Researcher: A leucine on a helix of the target, a bacterial antibiotic biosynthesis monooxygenase, sits among hydrophobic side chains from our antibody Fv.

The target sequence is: MSGEYVKKSYYAVIFTSTRNEEDEGYAEMAEEMEQLARQQEGFISMDTAQGPTNITVCYWTSLEAISAWKHQVRHRQAQKLGKSKWYRDYSVKVCRVEKDYSFRFEK

The starting design is: VH: EVQLVQSGAEVKKPGSSVKVSCKASGGTSIFYSISWVRQAPGQGLEWMGGIVPIWETINYAQKFQGRVTITADESTSTAYMELSSLRSEDTAVYYCARGNFDDEEDDGDAHSWGQGTLVTVSS VL: NFMLTQPHSVSESPGKTVTISCTRSSGSIDILLVYWYQQRPGSAPTTVIYRDDERPSGVPDRFSGSIDSSSNSASLTISGLKTEDEADYYCQSFDVSVETYVFGGGTKLTVL

The two are predicted to dock like this:
């Protein structure tokens, strides 16, 4: 008989940015990074909203997976380019998801 | 730069419990984990479980599930590991180790180990 | 669900170079970070490599880490061996599927 259990947690990384006027090459690198992130162990899903401010939310099963992705060789190269060339500003928030629910309407 | 100081050695009888503490000092990040790792005489390192204190996210190795309880008290910067129903096979040095997830700081993922706590289980 | 396999022991002369392997049994070594710990007799472990190839402050640059995708392994390389390097060395990574840390079995380095 067991009264103990381990609660599963998953995490969201919220990346918010605005870009410089000259951002040549950004779209291609962003697409490459999205495809690479989807191949990482612990990746769950990604949502992106584009506009004057871009928001990308990536969901991960563990903090270790987030850390591994942050230090991935190609992702580090993309981060360096972003800091030096593309981004005017950005922010990152690491969050634990406490509750989720969703609904889809079918026809 | 982070130092981990563990509670002193203990001698325990079979069937009892032990609670080892691990107090941190000198850290600047709140995004870190504390792992508990043991080493039986002449053996390798064995991970028992860990905690991320800010969220109290806890994971246990399957071998110890049901016998180990890991907690943290952020007000004192102290983590605890309690192992119940002790057997002679639990005689080991118990270590805590800290890992950071926040790498905005230079050398931010430097990992610190406590000095170890010898737990001897004998009749 | 995976194991990390290290040679039980390695030996080499002072001034030479040794490489300690750490092979992952299933899944890719490339995706999750590998850590290396040194444990001298009677002492607590200390970290010599974190995040595959980075050194903590105070660790000499003759210690290096690398990842080899083709053999699915991580390596710790120690050049310019000194007698003080005689220790046990452990690799460690994370198993996403069961959310646990995995240690290799350890390698005893003897400096002769």
């Amino acid at each position: 008989m067991s009264g103990e259990y381990v609660k599963k947690s998953y995490y969201a990384v919220i990346f918010t940015s605005t870009r410089n006027e000259e951002d040549e090459g950004y779209a291609e690198m962003a697409e490459e990074m999205e495809q690479l992130a989807r191949q990482q162990e612990g990746f769950i899903s990604m949502d992106t909203a584009q506009g004057p401010t871009n928001i990308t939310v990536c969901y991960w099963t563990s903090l270790e997976a987030i850390s591994a992705w942050k230090h991935q060789v190609r992702h580090r190269q993309a981060q360096k380019l972003g800091k030096s060339k593309w981004y005017r500003d950005y922010s990152v928030k690491v969050c634990r998801v406490e509750k989720d629910y969703s609904f889809r309407f079918e026809k | 730069e982070v130092q981990l100081v563990q509670s002193g050695a203990e001698v325990k009888k079979p069937g009892s419990s032990v609670k080892v503490s691990c107090k941190a000092s000198g850290g600047t990040s709140i995004f870190y984990s504390i792992s508990w790792v043991r080493q039986a005489p002449g053996q390798g390192l064995e991970w028992m479980g860990g905690i991320v204190p800010i969220w109290e996210t806890i994971n246990y190795a399957q071998k110890f599930q049901g016998r180990v309880t890991i907690t943290a008290d952020e007000s004192t910067s102290t983590a605890y590991m309690e192992l119940s129903s002790l057997r002679s096979e639990d005689t080991a040095v118990y270590y805590c180790a800290r890992g950071n997830f926040d790498d905005e700081e230079d050398d931010g993922d430097a990992h610190s180990w406590g000095q170890g706590t010898l737990v001897t289980v004998s009749s | 669900n995976f194991m990390l396999t290290q040679p039980h022991s390695v030996s080499e002369s002072p001034g030479k170079t040794v490489t300690i392997s750490c092979t992952r049994s299933s899944g890719s070594i490339d995706i999750l970070l590998v850590y290396w710990y040194q444990q001298r007799p009677g002492s607590a472990p200390t970290t010599v490599i974190y995040r595959d190839d980075e050194r903590p402050s105070g660790v000499p640059d003759r210690f290096s880490g690398s990842i080899d995708s083709s053999s699915n392994s991580a390596s710790l390389t120690i050049s310019g061996l000194k007698t003080e390097d005689e220790a046990d060395y452990y690799c460690q990574s994370f198993d996403v599927s069961v959310e646990t840390y995995v240690f290799g079995g350890g390698t005893k380095l003897t400096v002769l």

Modeller: That is Leu63. Binder residues carry HC or LC for heavy or light chain, unprefixed residues are the target's, and numbering runs sequentially along each chain. All structures and binding effects here are computed, not measured.

Researcher: What does swapping HC Asp103 to Glu in CDR-H3 do?

Modeller: It ranks about level with the start, which remains the running best. The longer acid still lies against Lys70 but trades its salt bridge there for a hydrogen bond to His71. Elsewhere, HC Trp55 loses Val94 and LC Ile31 loses Gln40. Gains and losses may roughly cancel.

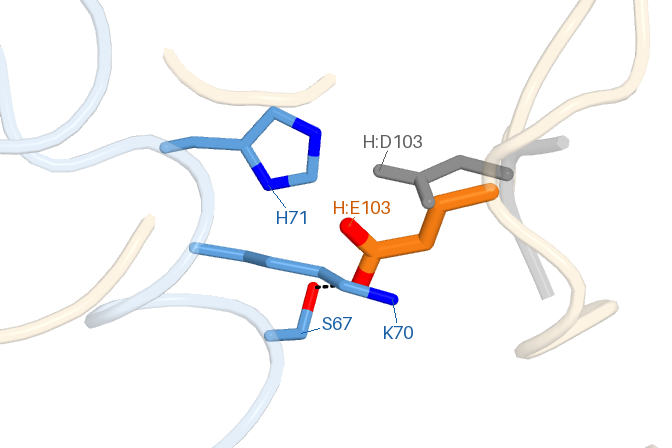
HC Asp103 to Glu, with the old side chain gray, the new one orange, and target Ser67, Lys70 and His71 blue. Only one of the repeated predictions is pictured each time, with dashes for its possible hydrogen bonds; a bond that most other predictions lack is treated as absent in the text.

Researcher: And LC Ile31 to Gly with LC Leu33 to Tyr, in CDR-L1?

Modeller: That candidate ranks worse. In the start, LC Ile31 rests on Gln40 and Glu41, and LC Leu33 on helical Ser67 and Ala68. The variant cannot be placed reliably, so I can only infer that glycine gives up packing or tyrosine crowds the helix.

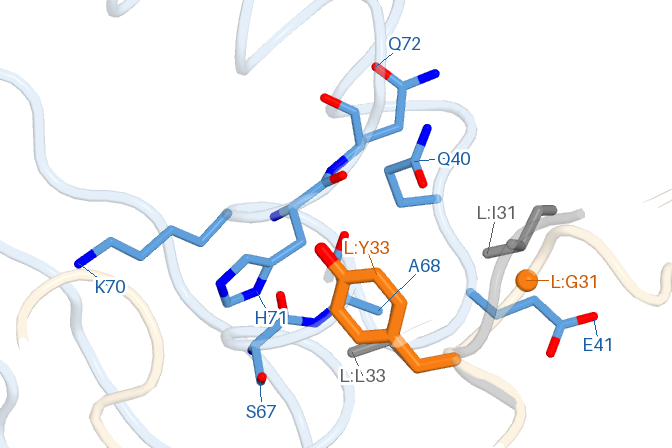
LC Ile31 to Gly and LC Leu33 to Tyr, laid onto the earlier pose near Gln40, Glu41, Ser67 and Ala68.

Researcher: In CDR-H2, what about HC Val52 to Ala plus HC Trp55 to Leu?

Modeller: The pair is computed to be unfavorable. Both original residues touch Leu63, and the tryptophan also covers Tyr11, Val94 and Arg96, with a backbone hydrogen bond to that arginine. No dependable pose emerges, but smaller side chains plausibly leave this patch underfilled.

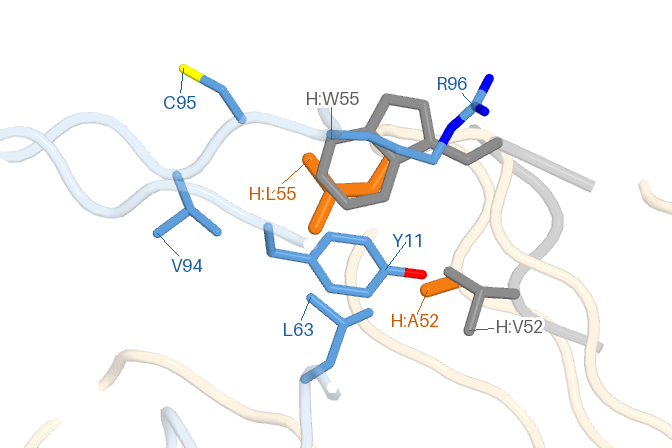
HC Val52 to Ala and HC Trp55 to Leu, near Tyr11, Leu63, Val94 and Arg96.

Researcher: How does HC Thr57 to Ile fare with LC Phe94 to Leu?

Modeller: Far worse, and without a trustworthy pose. The CDR-H2 threonine hydrogen-bonds to Tyr11 and Arg96, which an isoleucine side chain cannot do. The CDR-L3 phenylalanine lies against Ser62 and Glu64, and leucine lacks its flat face. Either loss could be responsible.

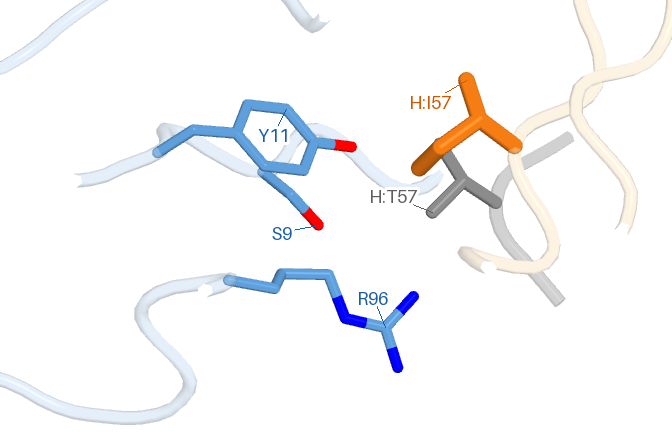
HC Thr57 to Ile, beside Ser9, Tyr11 and Arg96.

Researcher: Take HC Phe101 to Asn and HC Asp109 to Met, both in CDR-H3.

Modeller: They are computed to be strongly unfavorable. HC Phe101 presses on Leu63 and Glu64, while HC Asp109 has no lasting target contact. Removing a ring from beside the leucine is the likelier cause, but the new pose is uncertain, and methionine could also disturb the loop.

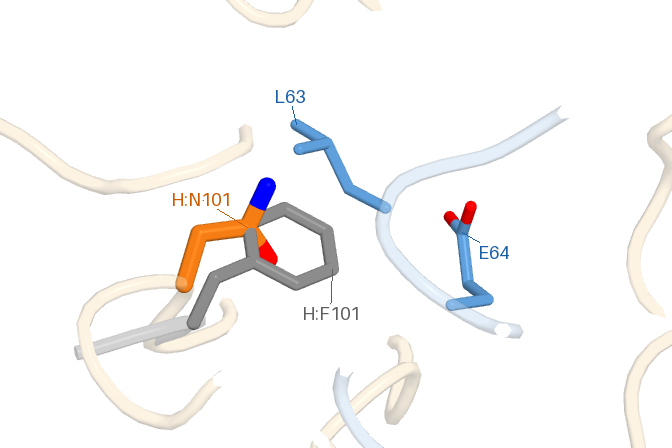
HC Phe101 to Asn, laid onto the earlier pose beside Leu63 and Glu64.

Researcher: What of LC Leu32 to Met with LC Leu33 to Ile?

Modeller: The ranking hardly moves, so the start stays. Methionine settles against Glu41, Ala65 and Ala68, which LC Leu32 only grazes, and isoleucine keeps the contacts with Ser67 and Ala68. The added packing brings no evident net benefit.

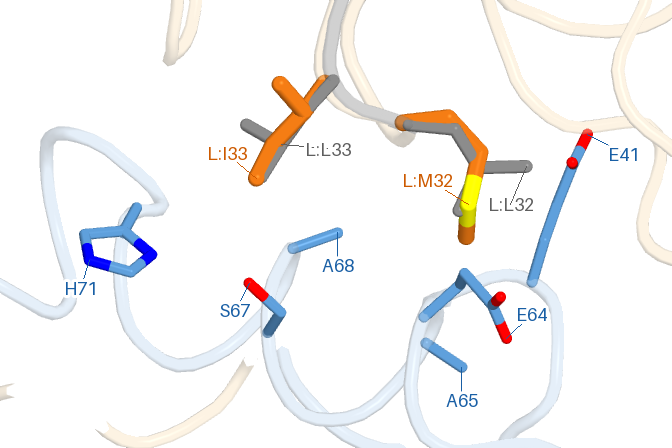
LC Leu32 to Met and LC Leu33 to Ile, near Glu41, Ala65, Ser67 and Ala68.

Researcher: And HC Phe31 to Leu, in CDR-H1, together with LC Ile31 to Asp?

Modeller: This ranks better and becomes the running best. The leucine reaches Leu63 and Val94, where phenylalanine has no stable contact, although HC Trp55 stops packing against Val94 and HC Asp103 against Lys70. The aspartate loses Gln40 and touches Glu41, bringing like charges together. The hydrophobic gain may outweigh that repulsion, but neither swap is isolated.

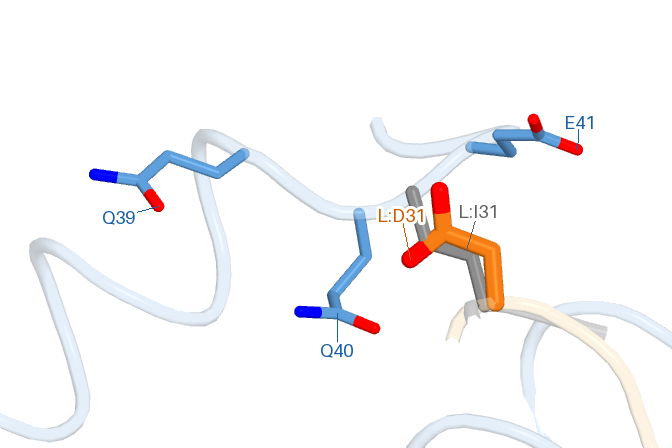
LC Ile31 to Asp, beside Gln39, Gln40 and Glu41.

Researcher: In CDR-L3, how about LC Phe94 to Asp and LC Tyr101 to Asn?

Modeller: That candidate ranks far worse than the running best. Both rings lean on Glu64; the tyrosine also hydrogen-bonds to it, and the phenylalanine touches Ser62. Without a reliable pose, I suspect the lost aromatic surface, perhaps compounded by an acid near Glu64.

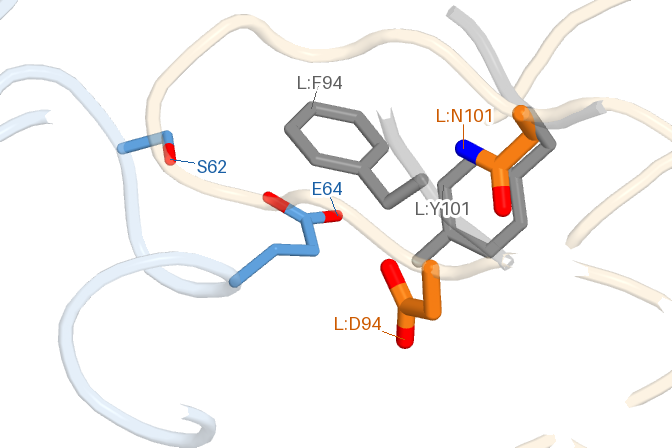
LC Phe94 to Asp and LC Tyr101 to Asn, laid onto the earlier pose near Ser62 and Glu64.

Researcher: What happens with LC Asp31 to Ile plus LC Phe94 to His?

Modeller: The result is computed to be unfavorable. Isoleucine touches Glu41 without the charge conflict, but LC Asp95 now approaches that acid. Histidine keeps Glu64 and loses Ser62. A new salt bridge from LC Glu54 to Arg76 and contact between LC Val96 and Ala65 do not rescue it. The smaller, more polar ring may be the cost.

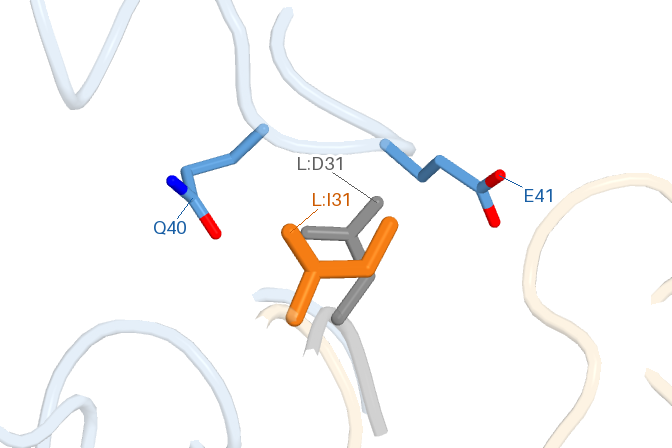
LC Asp31 to Ile, next to Gln40 and Glu41.

Researcher: And LC Ser28 to Arg with LC Asp31 to Asn?

Modeller: These are computed to be favorable, and both join the running best. Asparagine keeps the contact with Glu41 while shedding the negative charge. Serine only brushes Glu41, and arginine only brushes it and Gln39. Both swaps make CDR-L1 less negative, which probably suits this glutamate.

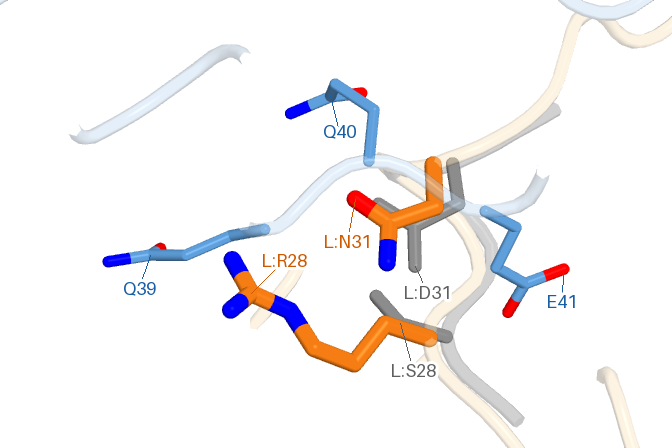
LC Ser28 to Arg and LC Asp31 to Asn, near Gln39, Gln40 and Glu41.

Researcher: What does LC Tyr101 to Gln do alone?

Modeller: It ranks worse. Glutamine holds no steady contact, so the tyrosine's packing and hydrogen bond with Glu64 vanish. LC Phe94 also leaves Ser62, and LC Asp53 loses a salt bridge to Arg76. LC Val96 gains contact with Glu64 and backbone hydrogen bonds to Thr61 and Ser62, apparently too little to replace the ring and its hydroxyl.

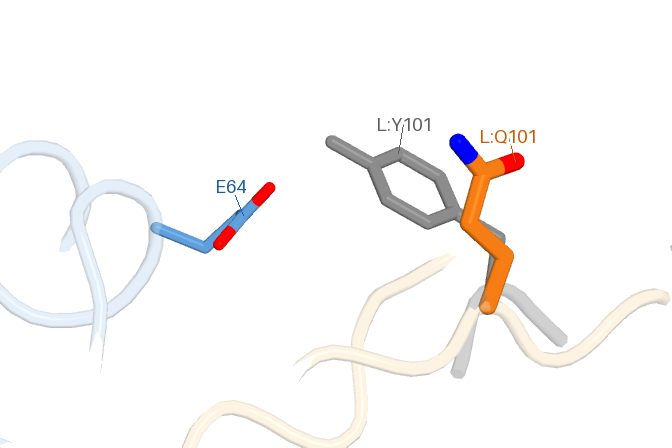
LC Tyr101 to Gln, beside Glu64.

Researcher: Consider LC Phe94 to Arg with LC Glu99 to Tyr.

Modeller: That pair ranks far worse, with no settled pose. The phenylalanine on Ser62 and Glu64 gives way to a flexible cation, and a bulky ring replaces a glutamate that skims Lys8, Thr61 and Ser62. Every candidate replacing LC Phe94 so far falls back, which suggests the ring matters, though each carries another swap.

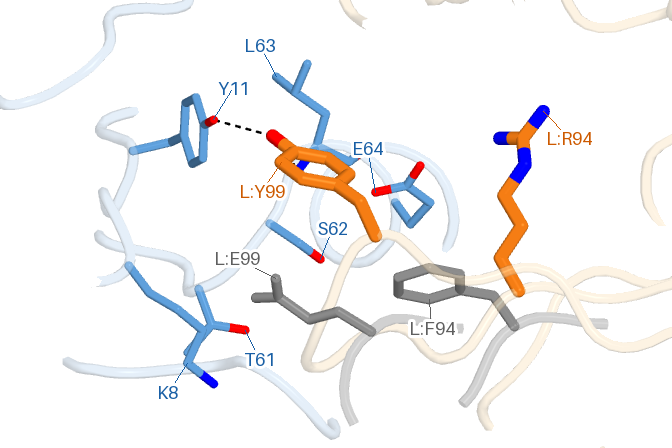
LC Phe94 to Arg and LC Glu99 to Tyr, near Lys8, Thr61, Ser62 and Glu64.

Researcher: How do HC Leu31 to Pro and LC Gly27 to Ser come out?

Modeller: They are computed to be highly unfavorable. Proline loses the leucine's contact with Leu63, while serine adds a hydrogen bond to Glu41, which glycine hardly reaches, and HC Asp102 meets Lys70. Those changes scarcely explain so large a drop; proline's constrained backbone may distort CDR-H1.

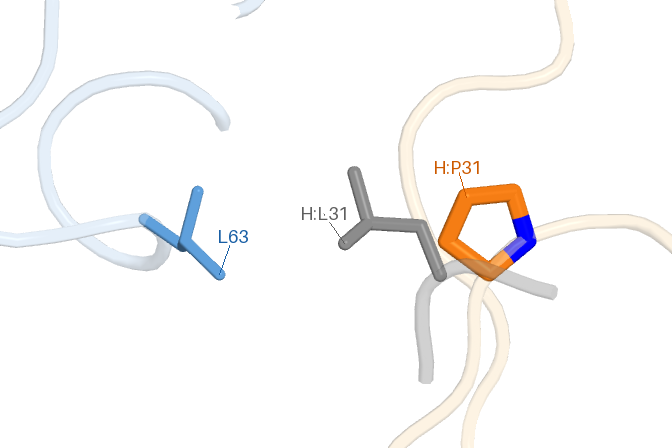
HC Leu31 to Pro, next to Leu63.

Researcher: What about HC Ile34 to Val with HC Trp55 to Phe?

Modeller: It is roughly a tie, and neither is kept. HC position 34 stays off the target. Phenylalanine reproduces the tryptophan's contacts with Tyr11, Leu63, Cys95 and Arg96, backbone hydrogen bond included. HC Leu31 slips off Leu63 and the salt bridge from LC Asp53 to Arg76 opens, so neither contact looks essential.

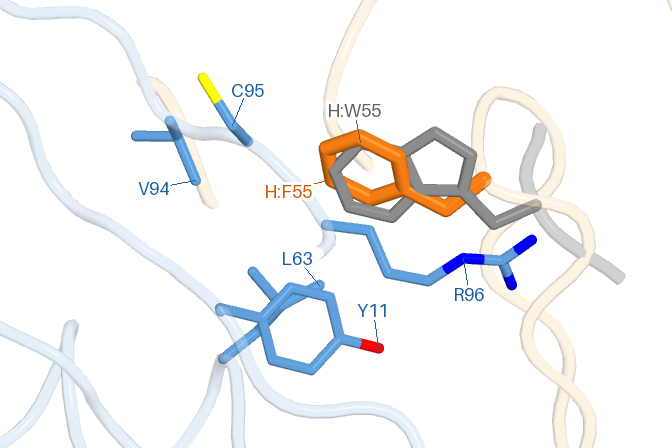
HC Trp55 to Phe, among Tyr11, Leu63, Cys95 and Arg96.

Researcher: And LC Leu32 to Gly?

Modeller: It ranks better and enters the running best. Either residue only grazes Ala68, so direct contact does not explain it. Nearby, LC Asn31 gains a hydrogen bond to Glu41, although LC Arg24 loses its salt bridge to that acid and LC Asp95 brings a like charge close. Glycine may free the loop to position the asparagine.

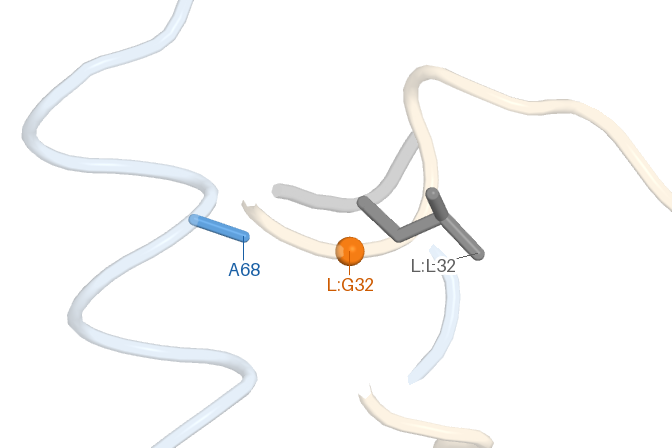
LC Leu32 to Gly, beside Ala68.

Researcher: How does HC Trp55 to Phe fare by itself?

Modeller: The swap is computed to be about neutral, so tryptophan stays. Contacts with Tyr11, Leu63, Cys95 and Arg96 persist, as does the backbone hydrogen bond. A smaller aromatic ring seems sufficient here.

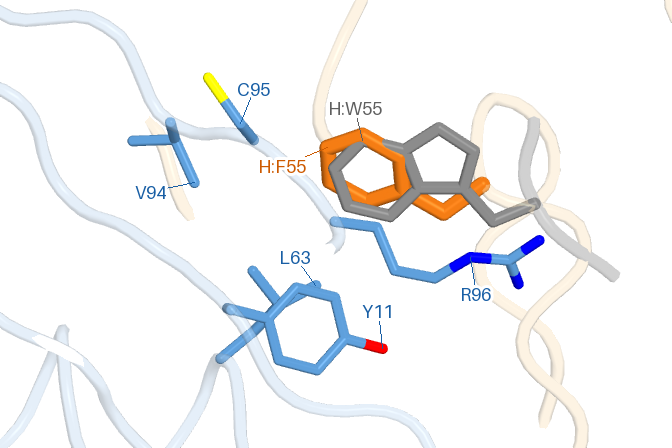
HC Trp55 to Phe, with Tyr11, Leu63, Val94, Cys95 and Arg96.

Researcher: And LC Glu99 to Asp?

Modeller: It ranks much the same and is not carried forward. In the running best, the glutamate forms a salt bridge with Lys8 and touches Ser62. The shorter acid keeps only the bridge, while HC Asp103 gains one to Lys70. Either length appears to serve.

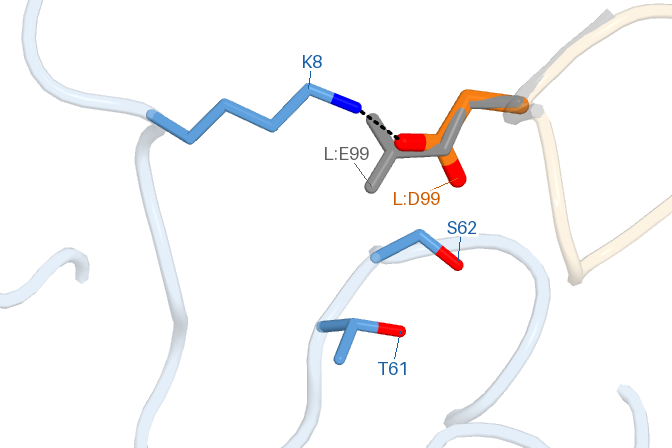
LC Glu99 to Asp, near Lys8, Thr61 and Ser62.

Researcher: Which design is best overall?

Modeller: The one combining HC Phe31 to Leu, LC Ser28 to Arg, LC Ile31 to Asn and LC Leu32 to Gly. It ranks far better than the start, and its interface is predicted with moderate confidence.

Its sequence is: VH: EVQLVQSGAEVKKPGSSVKVSCKASGGTSILYSISWVRQAPGQGLEWMGGIVPIWETINYAQKFQGRVTITADESTSTAYMELSSLRSEDTAVYYCARGNFDDEEDDGDAHSWGQGTLVTVSS VL: NFMLTQPHSVSESPGKTVTISCTRSSGRIDNGLVYWYQQRPGSAPTTVIYRDDERPSGVPDRFSGSIDSSSNSASLTISGLKTEDEADYYCQSFDVSVETYVFGGGTKLTVL

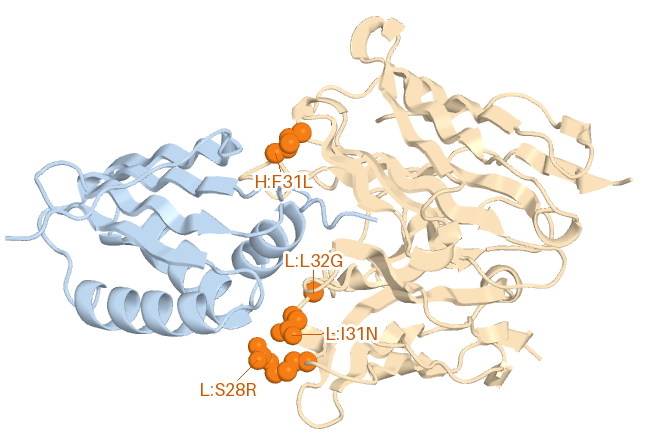
The final complex, with the target pale blue, the binder pale orange and side chains that differ from the start as orange spheres.

Researcher: So what does this target want from a binder?

Modeller: The predictions favor hydrophobic cover around Leu63, from HC Leu31, HC Val52, HC Phe101 and either tryptophan or phenylalanine at HC position 55, with HC Thr57 offering a hydrogen bond to Tyr11. At Glu64 they favor the rings of LC Phe94 and LC Tyr101, and on the helix at Ser67 and Ala68, a branched aliphatic residue at LC position 33. Near Glu41 they prefer neutral, polar LC Asn31 followed by glycine, while either acid at LC position 99 can pair with Lys8.

They discourage replacing the aromatics at Leu63 and Glu64 with aliphatic or polar residues, placing proline at HC position 31, and probably an acid at LC position 31. Much of this rests on paired swaps; the clearest single-swap support is for keeping LC Tyr101 and choosing LC Gly32.